A minibinder against a bacterial HEAT repeat protein

The starting design is an 85-residue minibinder that lays a four-stranded sheet against the helices of its target, a bacterial HEAT repeat-containing protein. All structures and binding effects here, however plausible, are predictions and have not been measured.

Target sequence: MDPKSLSGKFPWITKEGFFDPAQYPIDGVLKQALSNDDQQFRTGLHLLWSMYHHGRQEAAVFLLGLLVACEDDWERRIRIVEALNGVDTKPCANLLFGELRRVKSSNTTRRYLASVIKVLASLPTDLTRAGFESLAQDKSFSQKMRDKFKAVLRNDPFGDEFPW

Starting design: DLDLSEEELERRAEKAKEFMYKELAERGIDDIDEDTIELYLFPLKRKDKDLEVFLFKFYRKDGRKVIMWVFMKGDKVFNYFIHID

The two are predicted to dock like this:
Amino acid sequence: MDPKSLSGKFPWITKEGFFDPAQYPIDGVLKQALSNDDQQFRTGLHLLWSMYHHGRQEAAVFLLGLLVACEDDWERRIRIVEALNGVDTKPCANLLFGELRRVKSSNTTRRYLASVIKVLASLPTDLTRAGFESLAQDKSFSQKMRDKFKAVLRNDPFGDEFPW
Amino acid sequence: DLDLSEEELERRAEKAKEFMYKELAERGIDDIDEDTIELYLFPLKRKDKDLEVFLFKFYRKDGRKVIMWVFMKGDKVFNYFIHID
């Protein structure tokens, strides 16, 4: 089927036949992103990310809700956190800082926590500086973890390069 | 901008929660595990309006998860989305 022949039939198909995520119904995308099927999850997650970056600001609230809804599937949690990259909002920063305090470091969670730190480090410093300063002084974290938070505050890539 | 007093935010959260219970009752869901209810507030700034999004996460007594977004404009529900396992 020629994609251009669908133009005018659906508001999410441009007259050139391209998909316009700003016009696409979000409730179907949300159902995909909440699916147990990995391909549906990845598709829905990508569409939410694309909708946000095309001006659908409510998509960020759905991405944050996906993280809240995700159980102990650490690979899914990593993908959701990666999709929050560039979501430059205080609720996003607050939820991610909460994850660093809630989730204990272990062999199974280490990659997840690293992804959370990486996304937080990419957010504007006015949203994150106080949070990292608080974490760097929190004795409930190991010295290695506190040093990693200090490295983010110094914009030091060596802190991010050490595996745990 | 959502510069509301904590008292006003709590009042709006209660309205969102009342809407949640009403919607669940209309769907025939009466087995909420009240001790599992988590509430998150996500302010949503847009060019032409400010919304508060109240996200509810809880479990039914049989362990099935429910996630519900309640979009509030002022003290009125603007829209909602619900997922039930």
């Amino acid at each position: 089927m020629d994609p251009k022949s669908l133009s005018g039939k659906f508001p999410w198909i441009t007259k050139e036949g391209f998909f316009d995520p700003a016009q696409y119904p979000i409730d179907g995308v949300l159902k995909q992103a909440l699916s147990n099927d990995d391909q549906q999850f990845r598709t829905g997650l990508h569409l939410l990310w694309s909708m946000y970056h095309h001006g659908r600001q409510e998509a960020a609230v759905f991405l944050l809700g996906l993280l809240v809804a995700c159980e102990d599937d650490w690979e899914r949690r990593i993908r959701i956190v990666e999709a929050l990259n560039g979501v430059d909002t205080k609720p996003c920063a607050n939820l991610l800082f909460g994850e660093l305090r809630r989730v204990k470091s272990s062999n199974t969670t280490r990659r997840y926590l690293a992804s959370v730190i990486k996304v937080l480090a990419s957010l504007p410093t006015d949203l994150t500086r106080a949070g990292f300063e608080s974490l760097a002084q929190d004795k409930s974290f190991s010295q290695k973890m506190r040093d990693k938070f200090k490295a983010v505050l110094r914009n030091d890539p060596f802190g991010d390069e050490f595996p745990w | 901008d959502l510069d509301l007093s904590e008292e006003e935010l709590e009042r709006r959260a209660e309205k969102a929660k009342e809407f949640m219970y009403k919607e669940l009752a209309e769907r025939g869901i009466d087995d909420i595990d009240e001790d599992t209810i988590e509430l998150y507030l996500f302010p949503l700034k847009r060019k032409d309006k400010d919304l508060e999004v109240f996200l509810f996460k809880f479990y039914r007594k049989d362990g099935r998860k429910v996630i519900m977004w309640v979009f509030m404009k002022g003290d009125k529900v603007f829209n909602y989305f619900i997922h039930i396992d």

At the centre, binder residues F42, V53, L55 and W69 cover the target helix that carries V61, G65 and V68, while binder F81 reaches target I26, D27, L30 and F62. Charged pairs flank this greasy patch: binder R46 meets target E58 at one end, and binder K65 meets target E71 at the other. Each candidate is made from the current lead, initially this design. Substitutions are always in the binder, and the residues they touch belong to the target.

We begin with F58A, at a position on strand 2 with no steady target contact. Grafting it onto the current lead leaves the predicted grip about the same, and it is not kept. Alanine makes no contact either, although binder F42 and P43 now meet target P91. The ring appears to matter little to the interface.

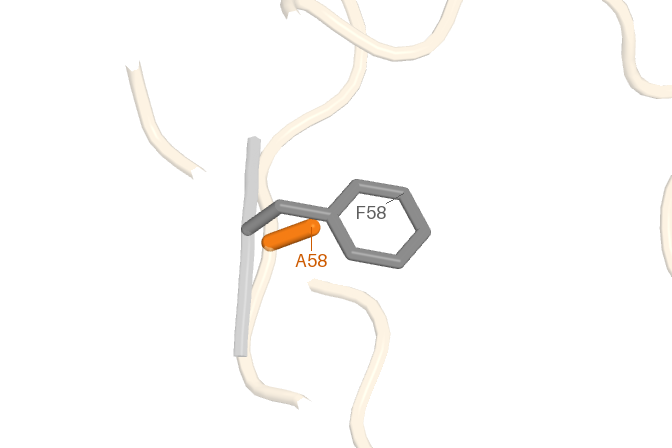
F58A, with no target residue near enough to draw; in the close-ups the old side chain is gray, the new one orange and target residues blue. Each close-up shows one of several predicted models, with close polar atoms joined by dashes; some don't hold up in repeat predictions, and the text doesn't count them.

The next candidate pairs R46V with K65Q. R46 forms a salt bridge with E58, while K65 forms one with E71 and hydrogen-bonds to the backbone of A69. What the pair produces is essentially unaltered predicted binding, so the lead stands. Valine only grazes Q57, but glutamine keeps the bond to A69 and hydrogen-bonds to E71, which may make up for the lost charge in this setting.

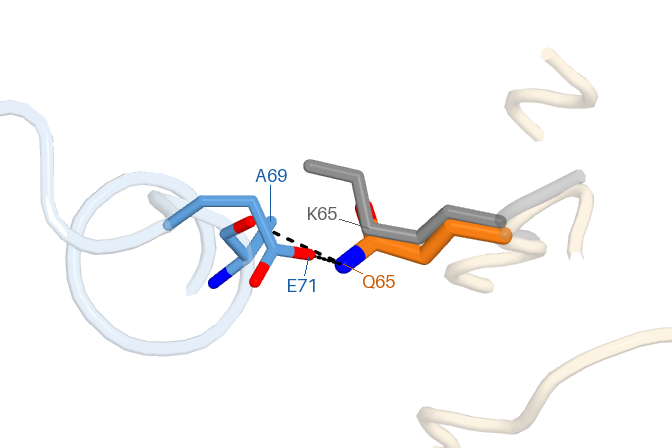
K65Q beside target A69 and E71.

Now take R46V alone, removing only the bridge to E58. Binding-wise, the variant is computed to be much the same, and is set aside. Valine again just brushes Q57. The bridge seems to be worth little, perhaps because water competes well for charges at the rim of an interface.

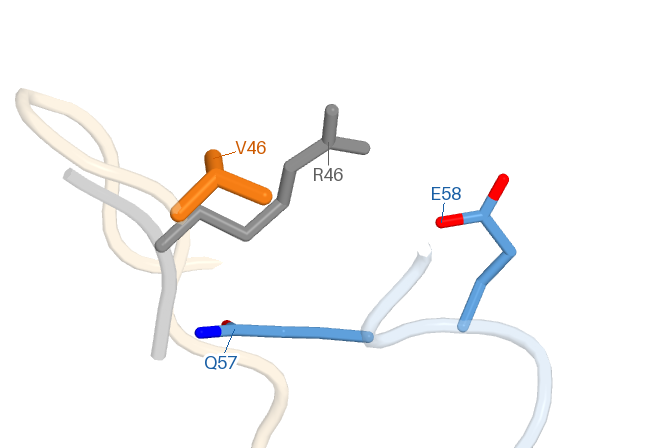
R46V with target Q57 and E58.

L55F replaces a strand 2 leucine that rests on V68. With it, the modelled binder holds the target more firmly, and this candidate becomes the current lead. The ring covers G65 as well as V68. Glycine has no side chain and leaves a hollow on a helix, which a broad, flat ring probably fills better than leucine can.

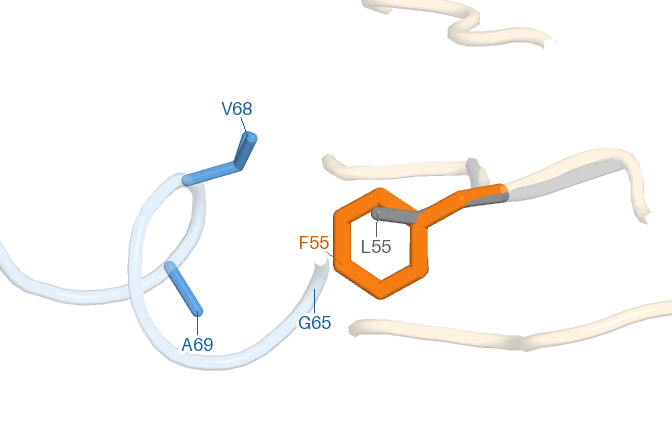
L55F with target G65, V68 and A69.

F81Y adds a hydroxyl to the strand 4 ring lying against D27, L30 and F62. According to the prediction, it makes the binder no better or worse at holding the target, and F81 stays. Tyrosine keeps L30 and F62, loses D27 and finds no hydrogen bond to the target, so the ring seems to be what counts.

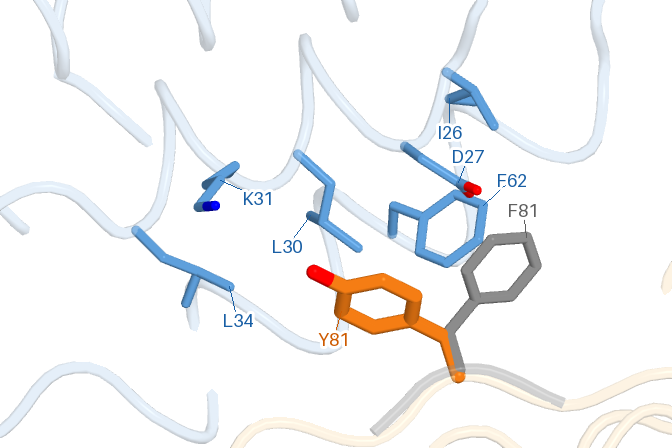
F81Y among target I26, D27, L30, K31, L34 and F62.

K65D reverses the charge of the lysine that binds A69 and E71. Grafting it onto the current lead loosens the predicted grip, and it is dropped. Both bonds vanish, and aspartate sits close to the negative E71. Repulsion in place of attraction is the likely cause.

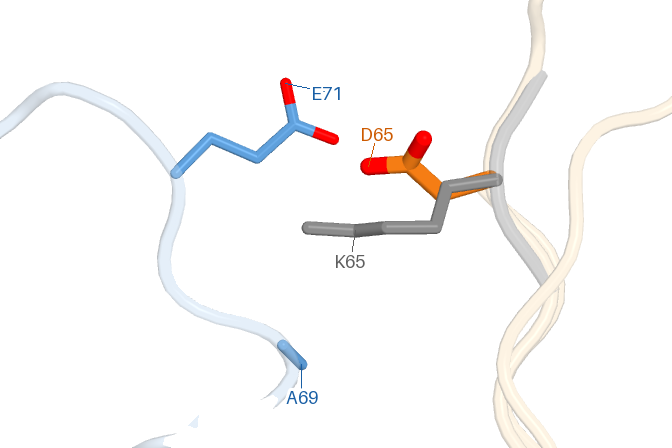
K65D near target A69 and E71.

Another candidate combines F42Y, at a ring that contacts V61 and L64, with K65D at the lysine beside E71. What they produce is far weaker predicted binding, and neither is kept. The model finds no reliable placement for the binder, so there are no new contacts to read. The fall exceeds that of K65D alone, suggesting that a hydroxyl suits this greasy spot poorly, though F42Y is not tested by itself.

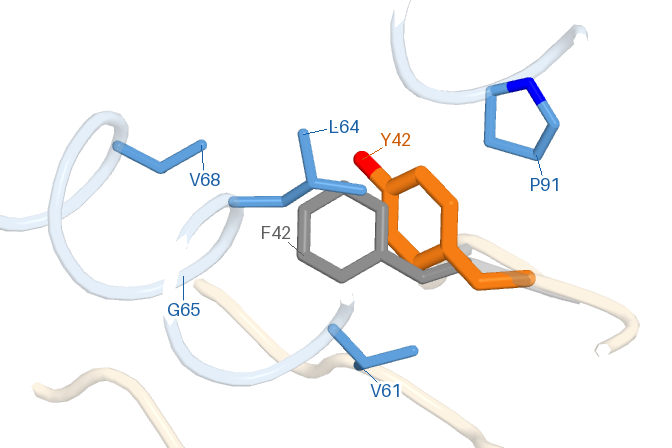
F42Y with target V61, L64, G65, V68 and P91.

Consider F55Y with K57Q. F55 covers G65 and V68, while K57 leans on V68, hydrogen-bonds to its backbone and, in this lead, pairs with E71. In predicted binding the variant is impaired, and the lead stays. Tyrosine keeps the packing and adds a hydrogen bond to the backbone of G65, but glutamine loses both of lysine's polar contacts. That loss may be the cost, or burying a hydroxyl may be; the two cannot be separated here.

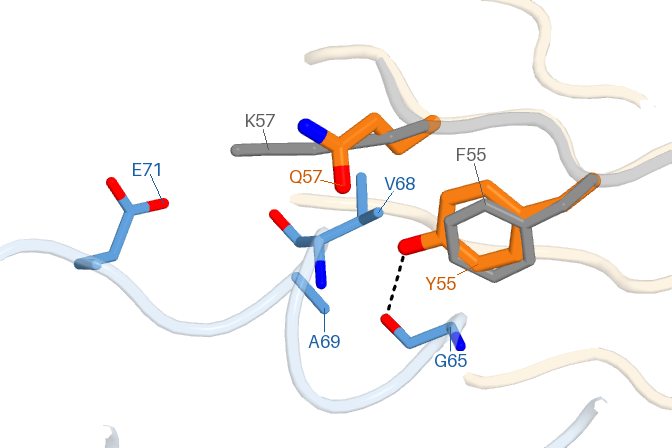
F55Y and K57Q with target G65, V68, A69 and E71.

F42S and W69L shrink two central aromatics. F42 lies on V61 and L64, and W69 covers V61, F62 and G65 while hydrogen-bonding to the backbone of V61. With both substitutions, the modelled binder holds the target far less firmly, and the candidate is discarded. No dependable binding position emerges. Presumably too much buried surface goes, along with tryptophan's hydrogen bond, but neither substitution can be blamed individually.

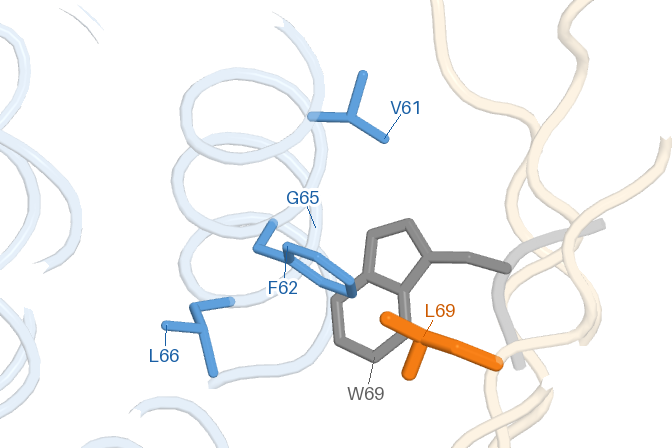
W69L with target V61, F62, G65 and L66.

Y59F removes the hydroxyl that hydrogen-bonds to E71. According to the prediction, the binder holds the target about as well as before, so Y59 remains. Phenylalanine hardly reaches E71. The bond looks dispensable, perhaps because binder K57 and K65 already attend to that glutamate.

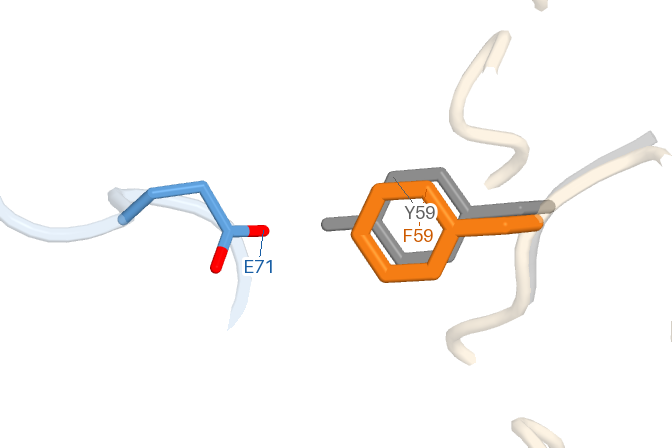
Y59F beside target E71.

L44T comes together with D48G. L44, on strand 1, touches Q57, E58 and V61, whereas D48 lies in a loop without steady target contact. Grafting the pair onto the current lead improves the predicted grip, and both are carried forward. Threonine keeps E58 and V61, and glycine touches nothing. Binder K45 now rests on Q57 and forms a backbone hydrogen bond with E58, and binder R46 packs against E58. Threonine suits a strand and glycine can ease a turn, so either or both may help this edge settle against the target.

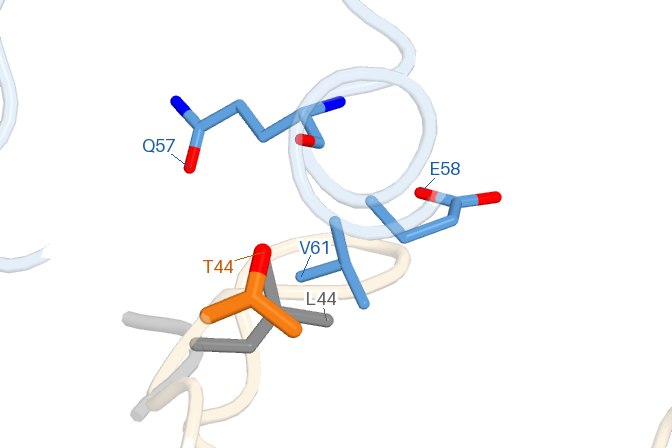
L44T with target Q57, E58 and V61.

R46V returns on this lead, where the arginine lies against E58 without a salt bridge. What it produces is about the same predicted binding, and it is not adopted. Valine packs against E58 too, again suggesting that this position needs no charge.

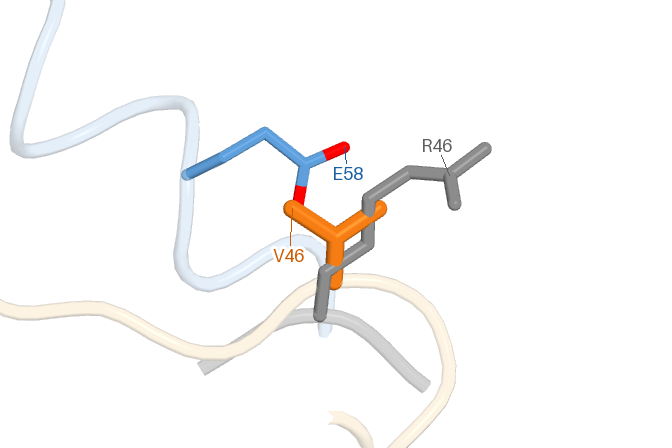
R46V beside target E58.

K65Q is now tried alone, replacing the lysine bonded to A69 and E71. Binding-wise, the variant is computed to be severely impaired, with no trustworthy placement on the target, and K65 stays. Yet glutamine was tolerated alongside R46V in the starting design. The contacts do not explain the difference, but they need not for us to draw a caution: tolerance in one background may not transfer to another.

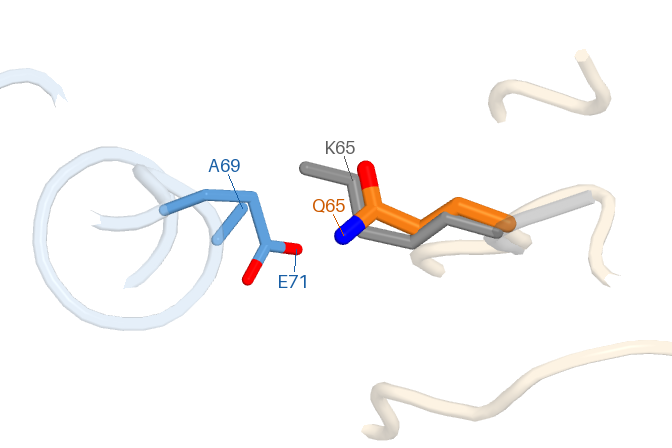
K65Q, laid onto the earlier design's pose, with target A69 and E71.

R46M and F55T alter the arginine against E58 and the ring over G65 and V68. With them, the modelled binder holds the target less firmly, and the lead is unchanged. Methionine still lies against E58, but threonine only skims V61 and G65 and leaves V68. Since position 46 has tolerated valine, the missing ring is the likelier cause, although it is not isolated.

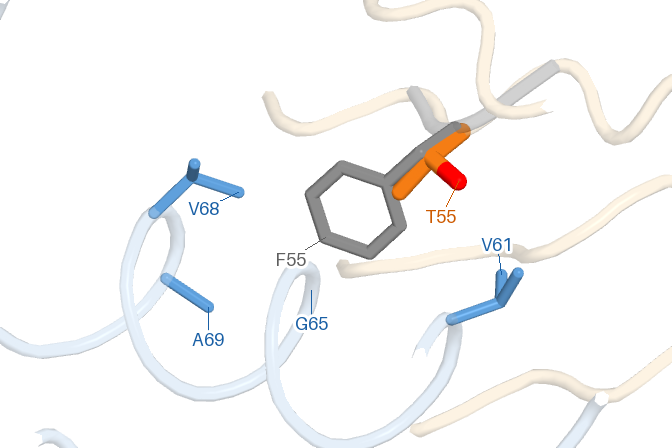
F55T with target V61, G65, V68 and A69.

E18N, on the first helix and without steady target contact, is combined with F81Y, whose ring in this lead touches I26, D27, L30 and F62. According to the prediction, the pair leaves the binder no better or worse at holding the target, and is not kept. Asparagine makes no contact and tyrosine retains all those partners, so the hydroxyl again seems to add nothing.

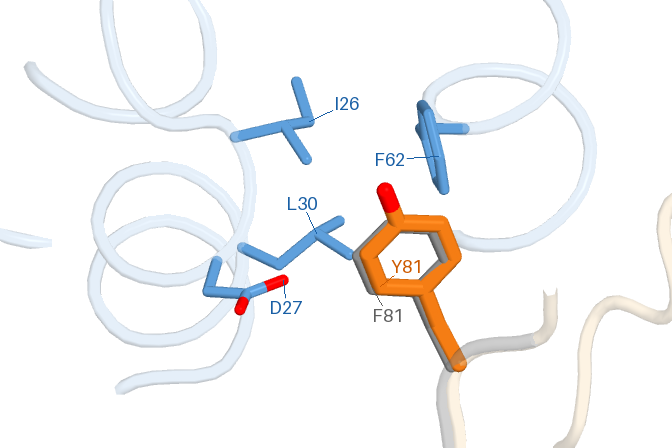
F81Y with target I26, D27, L30 and F62.

The best design overall carries L55F, L44T and D48G. It is predicted to bind better than the start, with a confidently modelled interface.

Final design: DLDLSEEELERRAEKAKEFMYKELAERGIDDIDEDTIELYLFPTKRKGKDLEVFFFKFYRKDGRKVIMWVFMKGDKVFNYFIHID

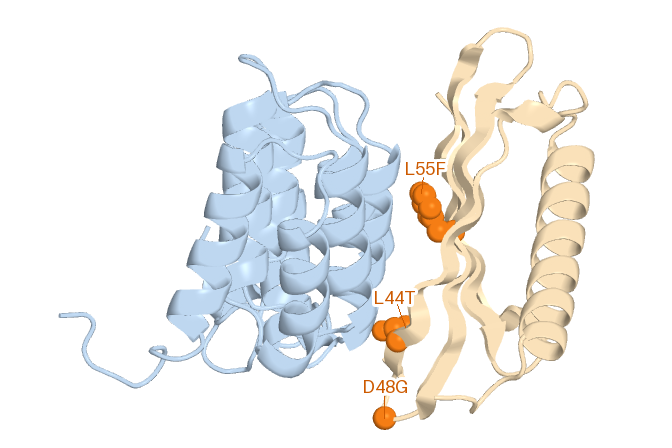
The whole final complex, with the target pale blue, the binder pale orange and side chains that differ from the start as orange spheres.

What does this target want? The predictions favor large aromatics over the target helix from V61 to V68: phenylalanine at binder position 55 to cover G65, with F42 and W69 alongside. Binder position 81 takes either phenylalanine or tyrosine against target L30 and F62. Near target E71 they favor keeping binder K65 and probably K57, while the hydroxyl of binder Y59 is optional. Near target E58 they favor binder T44 and G48 as a pair, with no charge required at binder position 46. They argue against shrinking the central rings, against placing an acid or even a neutral glutamine at position 65 of this design, and, less certainly, against adding hydroxyls at binder positions 42 and 55.